User: The target is a 3CxxC-type domain-containing protein from Adineta ricciae: MSLGAFKSALGMSLYDNPLPNGDRWIMQRLTNVVHEYYDGWFDVLYRMQARYRCKGGHDWTSSWTMILFRFYRNEKKHFGLIRLKRFGQRCAKCKDDREYYTGSCTNDEVWYITQCVLFHILQKCYEKRPIRDLDVLPYIIGIQNVPSNKPGGMAHQRECCEACAANYCQEMYKKLNKMQ

The starting nanobody, numbered sequentially along its chain, is: QVQLQESGGGLVQAGGSLRLSCAASGNIVNILLNGWYRQAPGKERELVASIDDAGSTDYADSVKGRFTISRDNAKNTVYLQMNSLKPEDTAVYYCAAMAITRTSSGRLVLPFDYYWGQGTQVTVSS

Folding the sequences together gives this model.
Amino acid sequence: MSLGAFKSALGMSLYDNPLPNGDRWIMQRLTNVVHEYYDGWFDVLYRMQARYRCKGGHDWTSSWTMILFRFYRNEKKHFGLIRLKRFGQRCAKCKDDREYYTGSCTNDEVWYITQCVLFHILQKCYEKRPIRDLDVLPYIIGIQNVPSNKPGGMAHQRECCEACAANYCQEMYKKLNKMQ
Amino acid sequence: QVQLQESGGGLVQAGGSLRLSCAASGNIVNILLNGWYRQAPGKERELVASIDDAGSTDYADSVKGRFTISRDNAKNTVYLQMNSLKPEDTAVYYCAAMAITRTSSGRLVLPFDYYWGQGTQVTVSS
């Protein structure tokens, strides 16, 4: 399960290299993906390449796999929360299958993303680095491509994309300067 | 091991310009944050400018409009263009980085401590 891999990488990283003040950080599945500003909460959005397999036996590789991390630090109670949503894709070949399948992550990708999320936590929750005065969506502080050593996957199929249905793909396009 | 090597410091007259460079080498996967810090005699080290891997920059108020930070990701090099220099800018300038590295076991890690260069002296005469 992909949540377990991120939990493990987080736990091992924080055991070896704790964040300041010894705060505990808990990773959870994100169940509500609505775009809303909540004071003290931050989003980081990742785009990556991933492989999919549906129950009907079709395989595909996508160049547009989206993962959302939403985090918050409670300074008074000395804990932090990280909520993770791996956006899925529907199989374009299976007509009766409406299931969103999650793409596969390599161990390197899990560890890389975990370090990037910890970096943003350090910057925003501990060093309190200023948010740019041009942050139109201040709760989305990072939008990044994850490096891949594989050739590009299939083009983005919006009708099959869970992240599009949740209105997150627009933000990635804005950051990559592909759309206005 | 990550090593940072500064260059471009020196003596310059007030109103002049200098460009500092900092080349990073070692087992680097990605530099998430570069910074330039400075320390004048008897004073604490202070942040001058920073730039992250998305290109977002931050500047100390005392240098805004005069200094520009930039980076070349292909060379793992960060630059500080310093224009309209003042005697108050005299200090040792230090390059700093937070970077994801690959350990000998192949794991990717981010130390929360900065890597530091040895510093380069900038002296602005009146």

All structures and binding changes here are computed predictions, unconfirmed by measurement.

In the binder's CDR1, N30 rests against target Y112 and hydrogen-bonds to it. Is N30S an upgrade?

Expert: Yes, a predicted upgrade, and this candidate becomes the incumbent, the design that further edits build on. S30 keeps both interactions with Y112, so the contacts don't explain the gain.

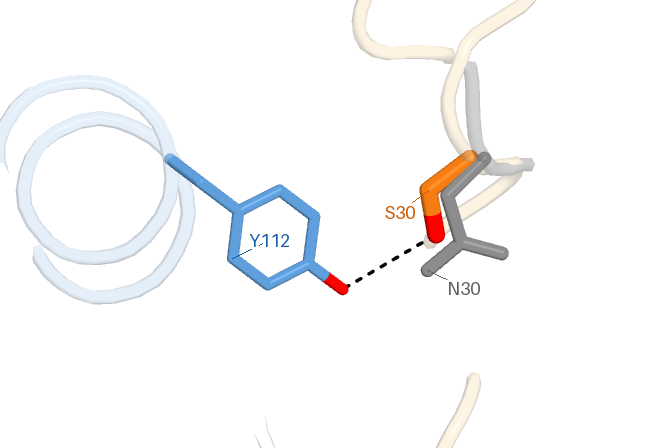
N30S beside target Y112, with the old side chain gray, the new one orange and target residues blue. Here and below, any dashes link polar atoms that lie close in one sampled model; the description keeps to bonds found in a majority of the models.

User: D52 in CDR2 touches target F119 and forms a salt bridge with target R129. How would D52G change the interaction?

Expert: It is predicted to weaken it greatly. G52 has no lasting contact, the binder shifts, and its V29 and S56 lose contacts with target Y112 and R129, respectively. The salt bridge probably helps position the whole nanobody.

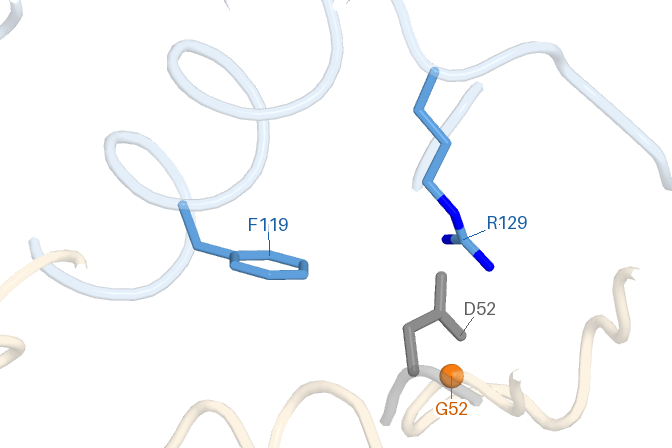
D52G with target F119 and R129.

User: L33 in CDR1 lies against target F119. Suppose L33N were present. Would this be a poorer binder?

Expert: Yes, a far poorer one, by prediction. No reliable binding arrangement emerges, so the new contacts are unknown. A polar amide is probably a poor substitute for leucine against an aromatic ring.

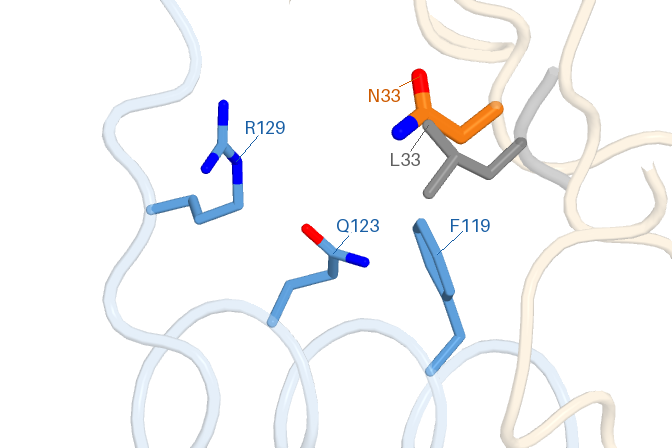
L33N with target F119, Q123 and R129.

User: M98 in CDR3 contacts target F119 and L122. Is M98Q an upgrade?

Expert: Yes, a computed upgrade, making N30S/M98Q the incumbent. Q98 stays against F119 and trades the L122 contact for a hydrogen bond to target Q123. Binder L33 and S50 also gain contacts with target R129, and binder D53 bonds to target H120. Glutamine seems to suit the polar edge of this hydrophobic patch.

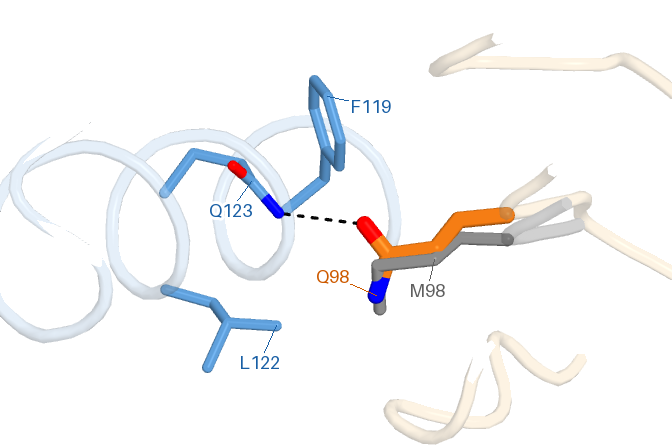
M98Q with target F119, L122 and Q123.

User: L110 in CDR3 sits against target Q115 and F119, with a backbone hydrogen bond to Q115. How would L110H change the interaction?

Expert: It is expected to weaken it. H110 gives up those contacts and touches target N17 instead. The more polar ring apparently fits the target's helix less well than leucine.

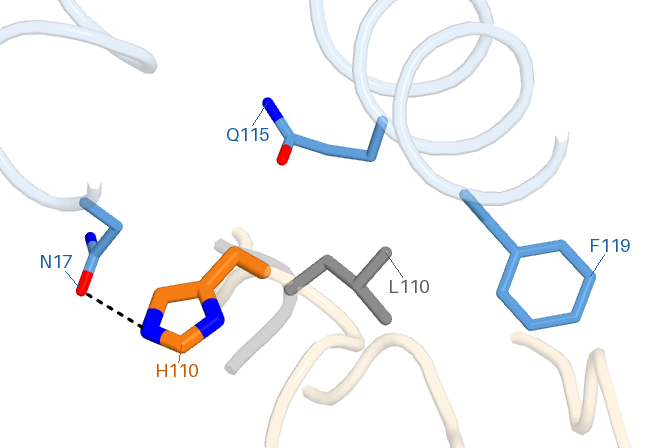
L110H with target N17, Q115 and F119.

User: S56 in CDR2 meets a target loop, touching I131 and L134 and making backbone-mediated hydrogen bonds with R129 and R132. Suppose S56G were present. Would binding be poorer?

Expert: Yes, predicted binding is much poorer. G56 only grazes target R132 and L134, and the contacts that binder L33, S50 and D53 gained with M98Q disappear. Losing the hydroxyl and adding flexibility may loosen CDR2.

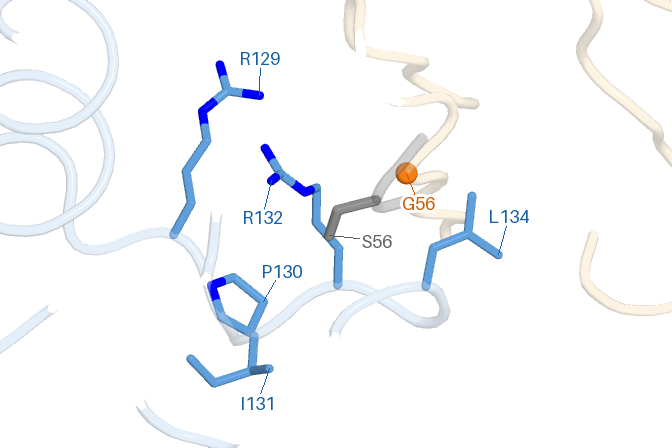
S56G with target R129, P130, I131, R132 and L134.

User: Back at binder L110, against target Q115 and F119, is L110Y an upgrade?

Expert: No, a predicted downgrade. Y110 keeps leucine's contacts and adds target L118 and L122, but binder L33 and S56 lose contacts with the target's R129 loop. The larger ring may gain local packing at the cost of fit elsewhere.

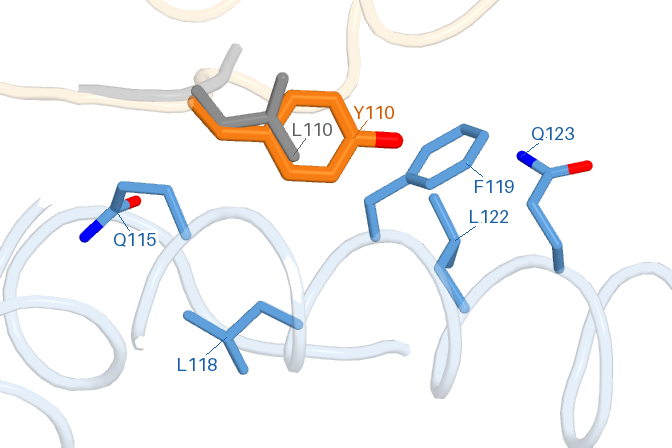
L110Y with target Q115, L118, F119, L122 and Q123.

User: D53 in CDR2 hydrogen-bonds to target H120 and Q144, and leans on the latter. How would D53N change the interaction?

Expert: It would weaken it, according to the predictions. N53 bonds to Q144 but no longer to H120, and binder S50, D52 and S56 also lose contacts. Since the shape hardly changes, aspartate's charge or its extra accepting oxygen probably matters.

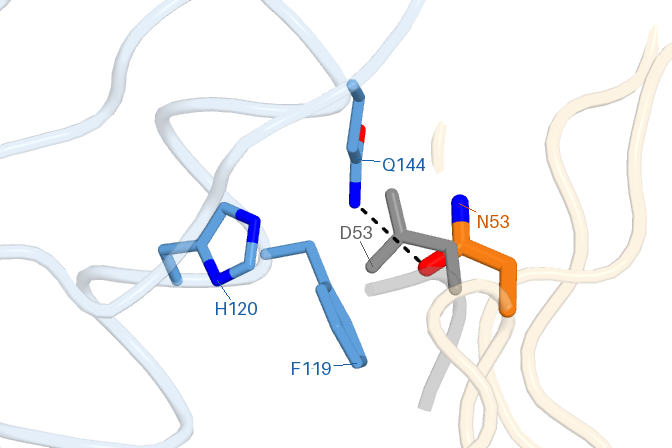
D53N with target F119, H120 and Q144.

User: Suppose S56F replaced the serine that bonds to target R129 and R132. Would the binder be poorer?

Expert: Yes, poorer as modelled. F56 lies against target I131, R132 and D133, but serine's hydrogen bonds are gone, and binder L33 and S50 lose contacts with R129. Aromatic packing seems unable to make up for that polar network.

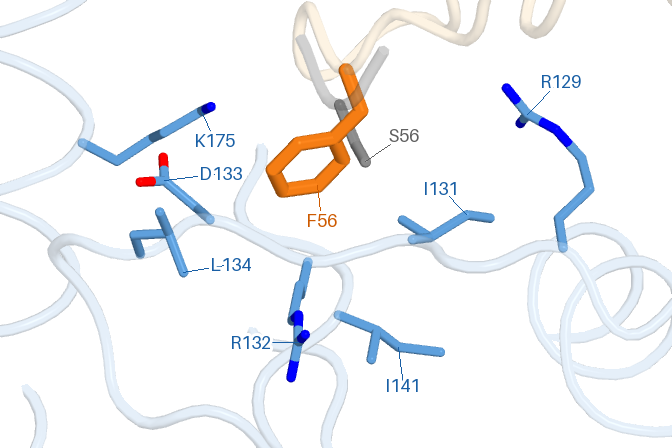
S56F with nearby target residues, including R129, I131, R132 and D133.

User: L32 in CDR1 nestles against target C116 and F119. Is L32W an upgrade?

Expert: No, a large predicted downgrade. The candidate cannot be placed on the target with confidence. Tryptophan may simply be too bulky for this spot on the helix.

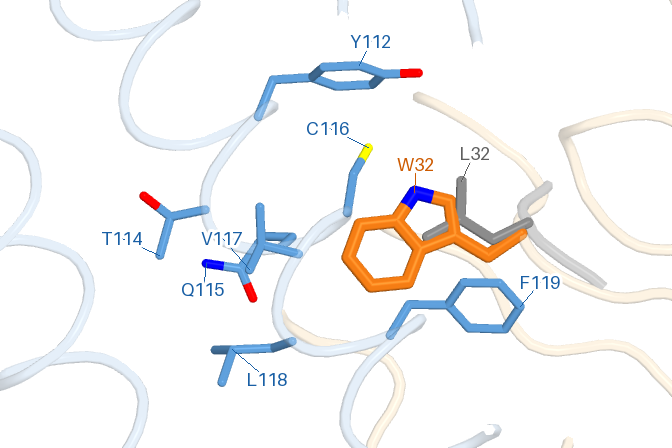
L32W laid onto the incumbent's pose, with target residues including Y112, Q115, C116 and F119.

User: How would L110I change the interaction, given leucine's contacts with target Q115 and F119?

Expert: It likely wouldn't change predicted binding, so the incumbent keeps L110. I110 preserves those contacts and adds a backbone hydrogen bond to target N17, while binder L108 gains one to Q115. An aliphatic side chain of this size appears sufficient, with either branching pattern.

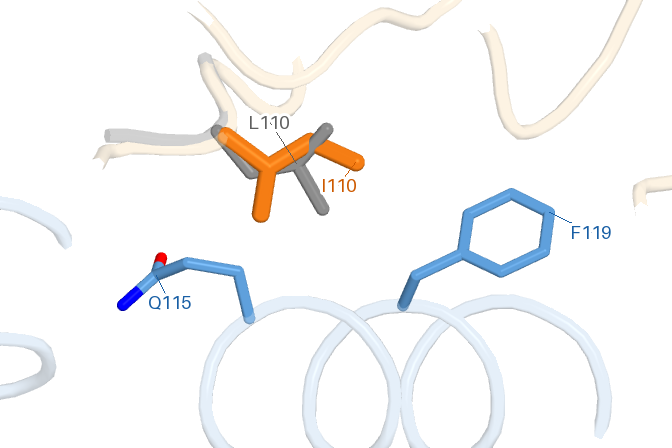
L110I with target Q115 and F119.

User: Suppose D53G removed the side chain at the position that bonds to target H120 and Q144. Would binding be poorer?

Expert: Yes, far poorer in the predictions. G53 holds no stable contact, and binder L33, S50 and D52 lose contacts too. Asparagine probably costs less because it still reaches Q144.

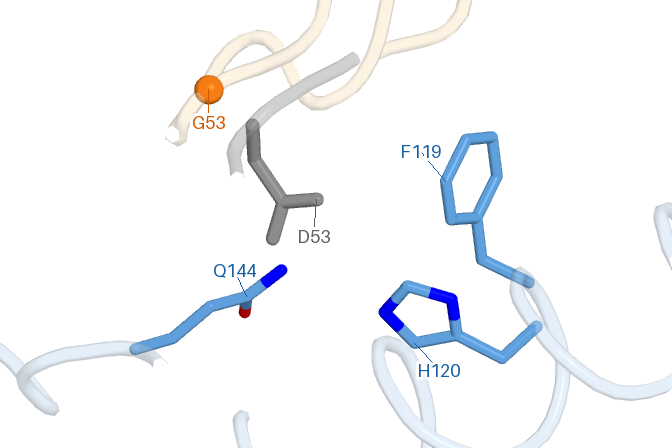
D53G with target F119, H120 and Q144.

User: The incumbent's S30 touches and hydrogen-bonds to target Y112. Is S30G an upgrade?

Expert: No, more of a predicted sidegrade, and S30 stays. G30 makes no persistent contact, which suggests this bond to Y112 is dispensable. Serine's advantage over asparagine may therefore come from being small.

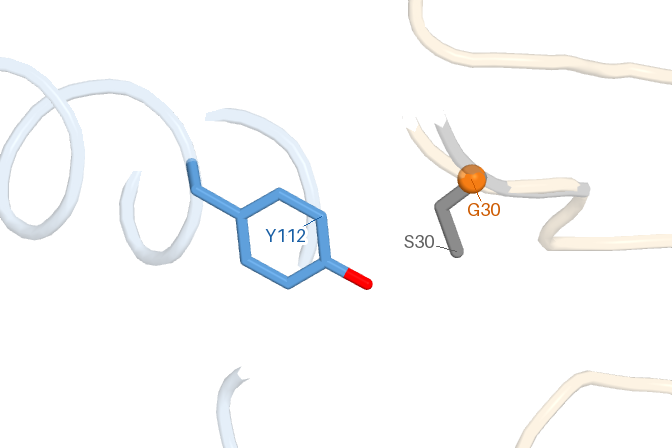
S30G with target Y112.

User: Binder S56 engages target R129, I131, R132 and L134. How would S56P change the interaction?

Expert: It is computed to weaken it. P56 touches R132 and L134, and binder T57 gains a backbone bond to R132, but serine's hydrogen bonds vanish, as do those from binder S50 to R129. Proline and phenylalanine both retain some packing, perhaps explaining why they cost less than glycine.

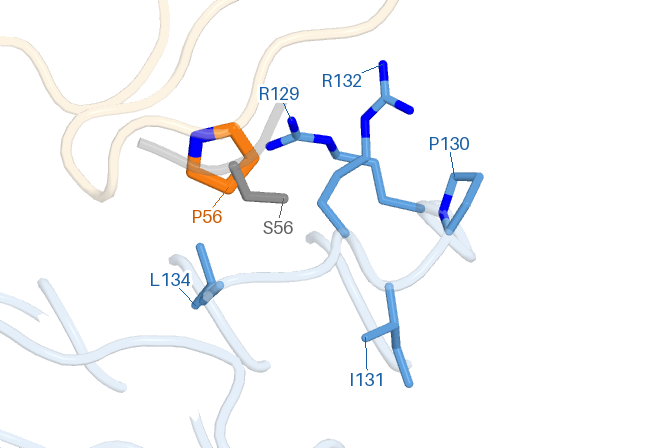
S56P with target R129, P130, I131, R132 and L134.

User: Suppose L32H replaced the leucine against target C116 and F119. Would this be a poorer binder?

Expert: Yes, it is predicted to be much poorer. As with tryptophan, there is no trustworthy bound structure to inspect. Together, these candidates suggest that the site prefers a nonpolar, leucine-shaped side chain to a flat ring.

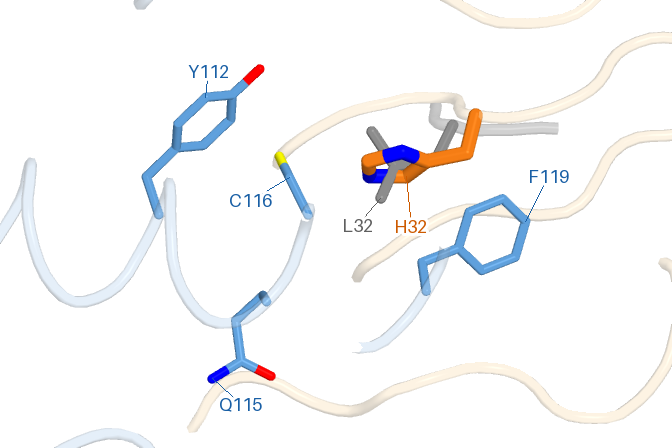
L32H with target Y112, Q115, C116 and F119.

User: R102 in CDR3 forms a salt bridge with target D108. Is R102N an upgrade?

Expert: No, a steep downgrade in predicted binding. N102 finds no steady partner, presumably because it is short and uncharged. Other contacts remain, pointing to the salt bridge itself as the important loss.

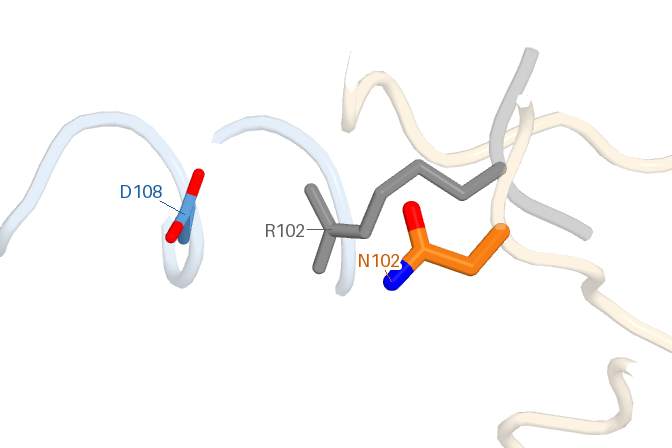
R102N with target D108.

User: In the incumbent, L33 touches target F119 and R129. How would L33F change the interaction?

Expert: It is expected to weaken it sharply. F33 touches the same residues, and binder L108 and Y114 gain hydrogen bonds to target Q115 and R129, respectively. However, R129 loses its bonds to binder S50 and its packing against binder D52. The ring may disturb how that arginine sits against CDR2.

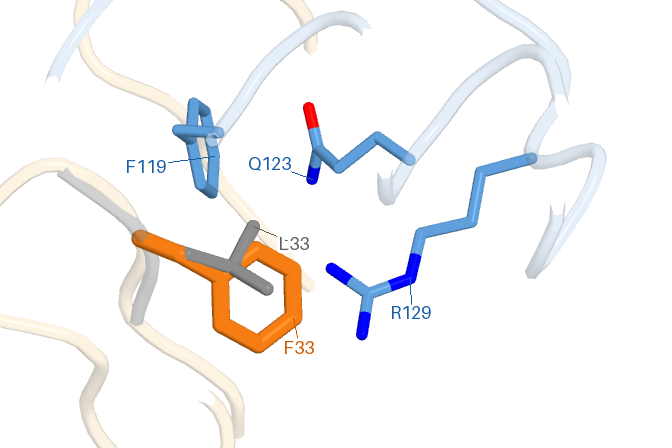
L33F with target F119, Q123 and R129.

User: S50 in CDR2 hydrogen-bonds with target R129, partly through backbone atoms. Suppose S50Q were present. Would binding be poorer?

Expert: Yes, modelled binding is poorer. Q50 only brushes R129, and binder L33, D52 and D53 lose contacts with target R129, F119 and H120, respectively. Glutamine is probably too long to reproduce serine's bonding geometry.

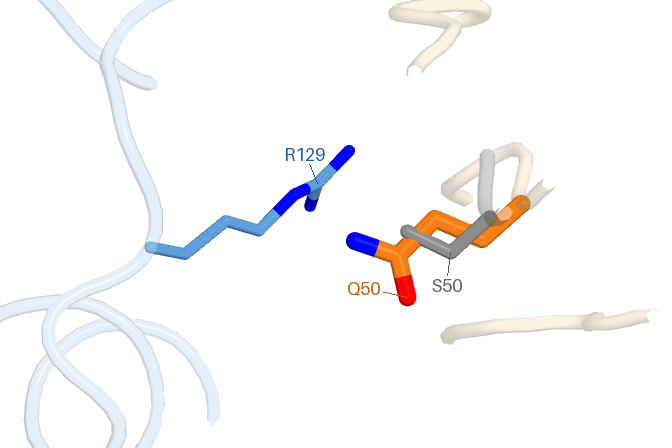
S50Q with target R129.

User: Which design comes out best overall?

Expert: The incumbent, N30S/M98Q, has a confidently modelled interface and is predicted to bind far better than the starting nanobody. Its sequence is: QVQLQESGGGLVQAGGSLRLSCAASGNIVSILLNGWYRQAPGKERELVASIDDAGSTDYADSVKGRFTISRDNAKNTVYLQMNSLKPEDTAVYYCAAQAITRTSSGRLVLPFDYYWGQGTQVTVSS

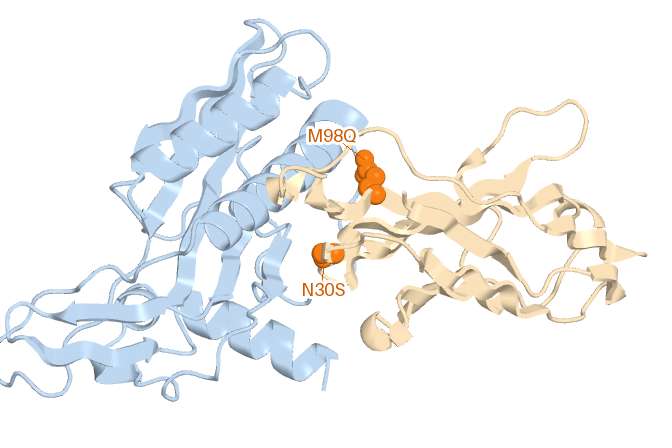
The whole final complex, with the target pale blue, the binder pale orange and the side chains changed by N30S/M98Q as orange spheres.

User: What does this target want from a binder?

Expert: The predictions favor medium-sized aliphatic side chains around target F119: leucine at binder positions 32 and 33, and leucine or isoleucine at 110. Beside that patch, they favor glutamine at binder position 98, within reach of target Q123. Near target Y112, a small residue at binder position 30 is enough.

They also favor matched polar partners: binder D52 and S50 for target R129, binder S56 for the loop that carries that arginine, binder D53 for target H120 and Q144, and binder R102 for target D108.

On the binder, they argue against rings at 32, 33 and 110, asparagine at 33, removing the charges at 52, 53 and 102, and replacing the serines at 50 and 56. Extra contacts alone do not promise better predicted binding, especially when the network around target R129 is disturbed.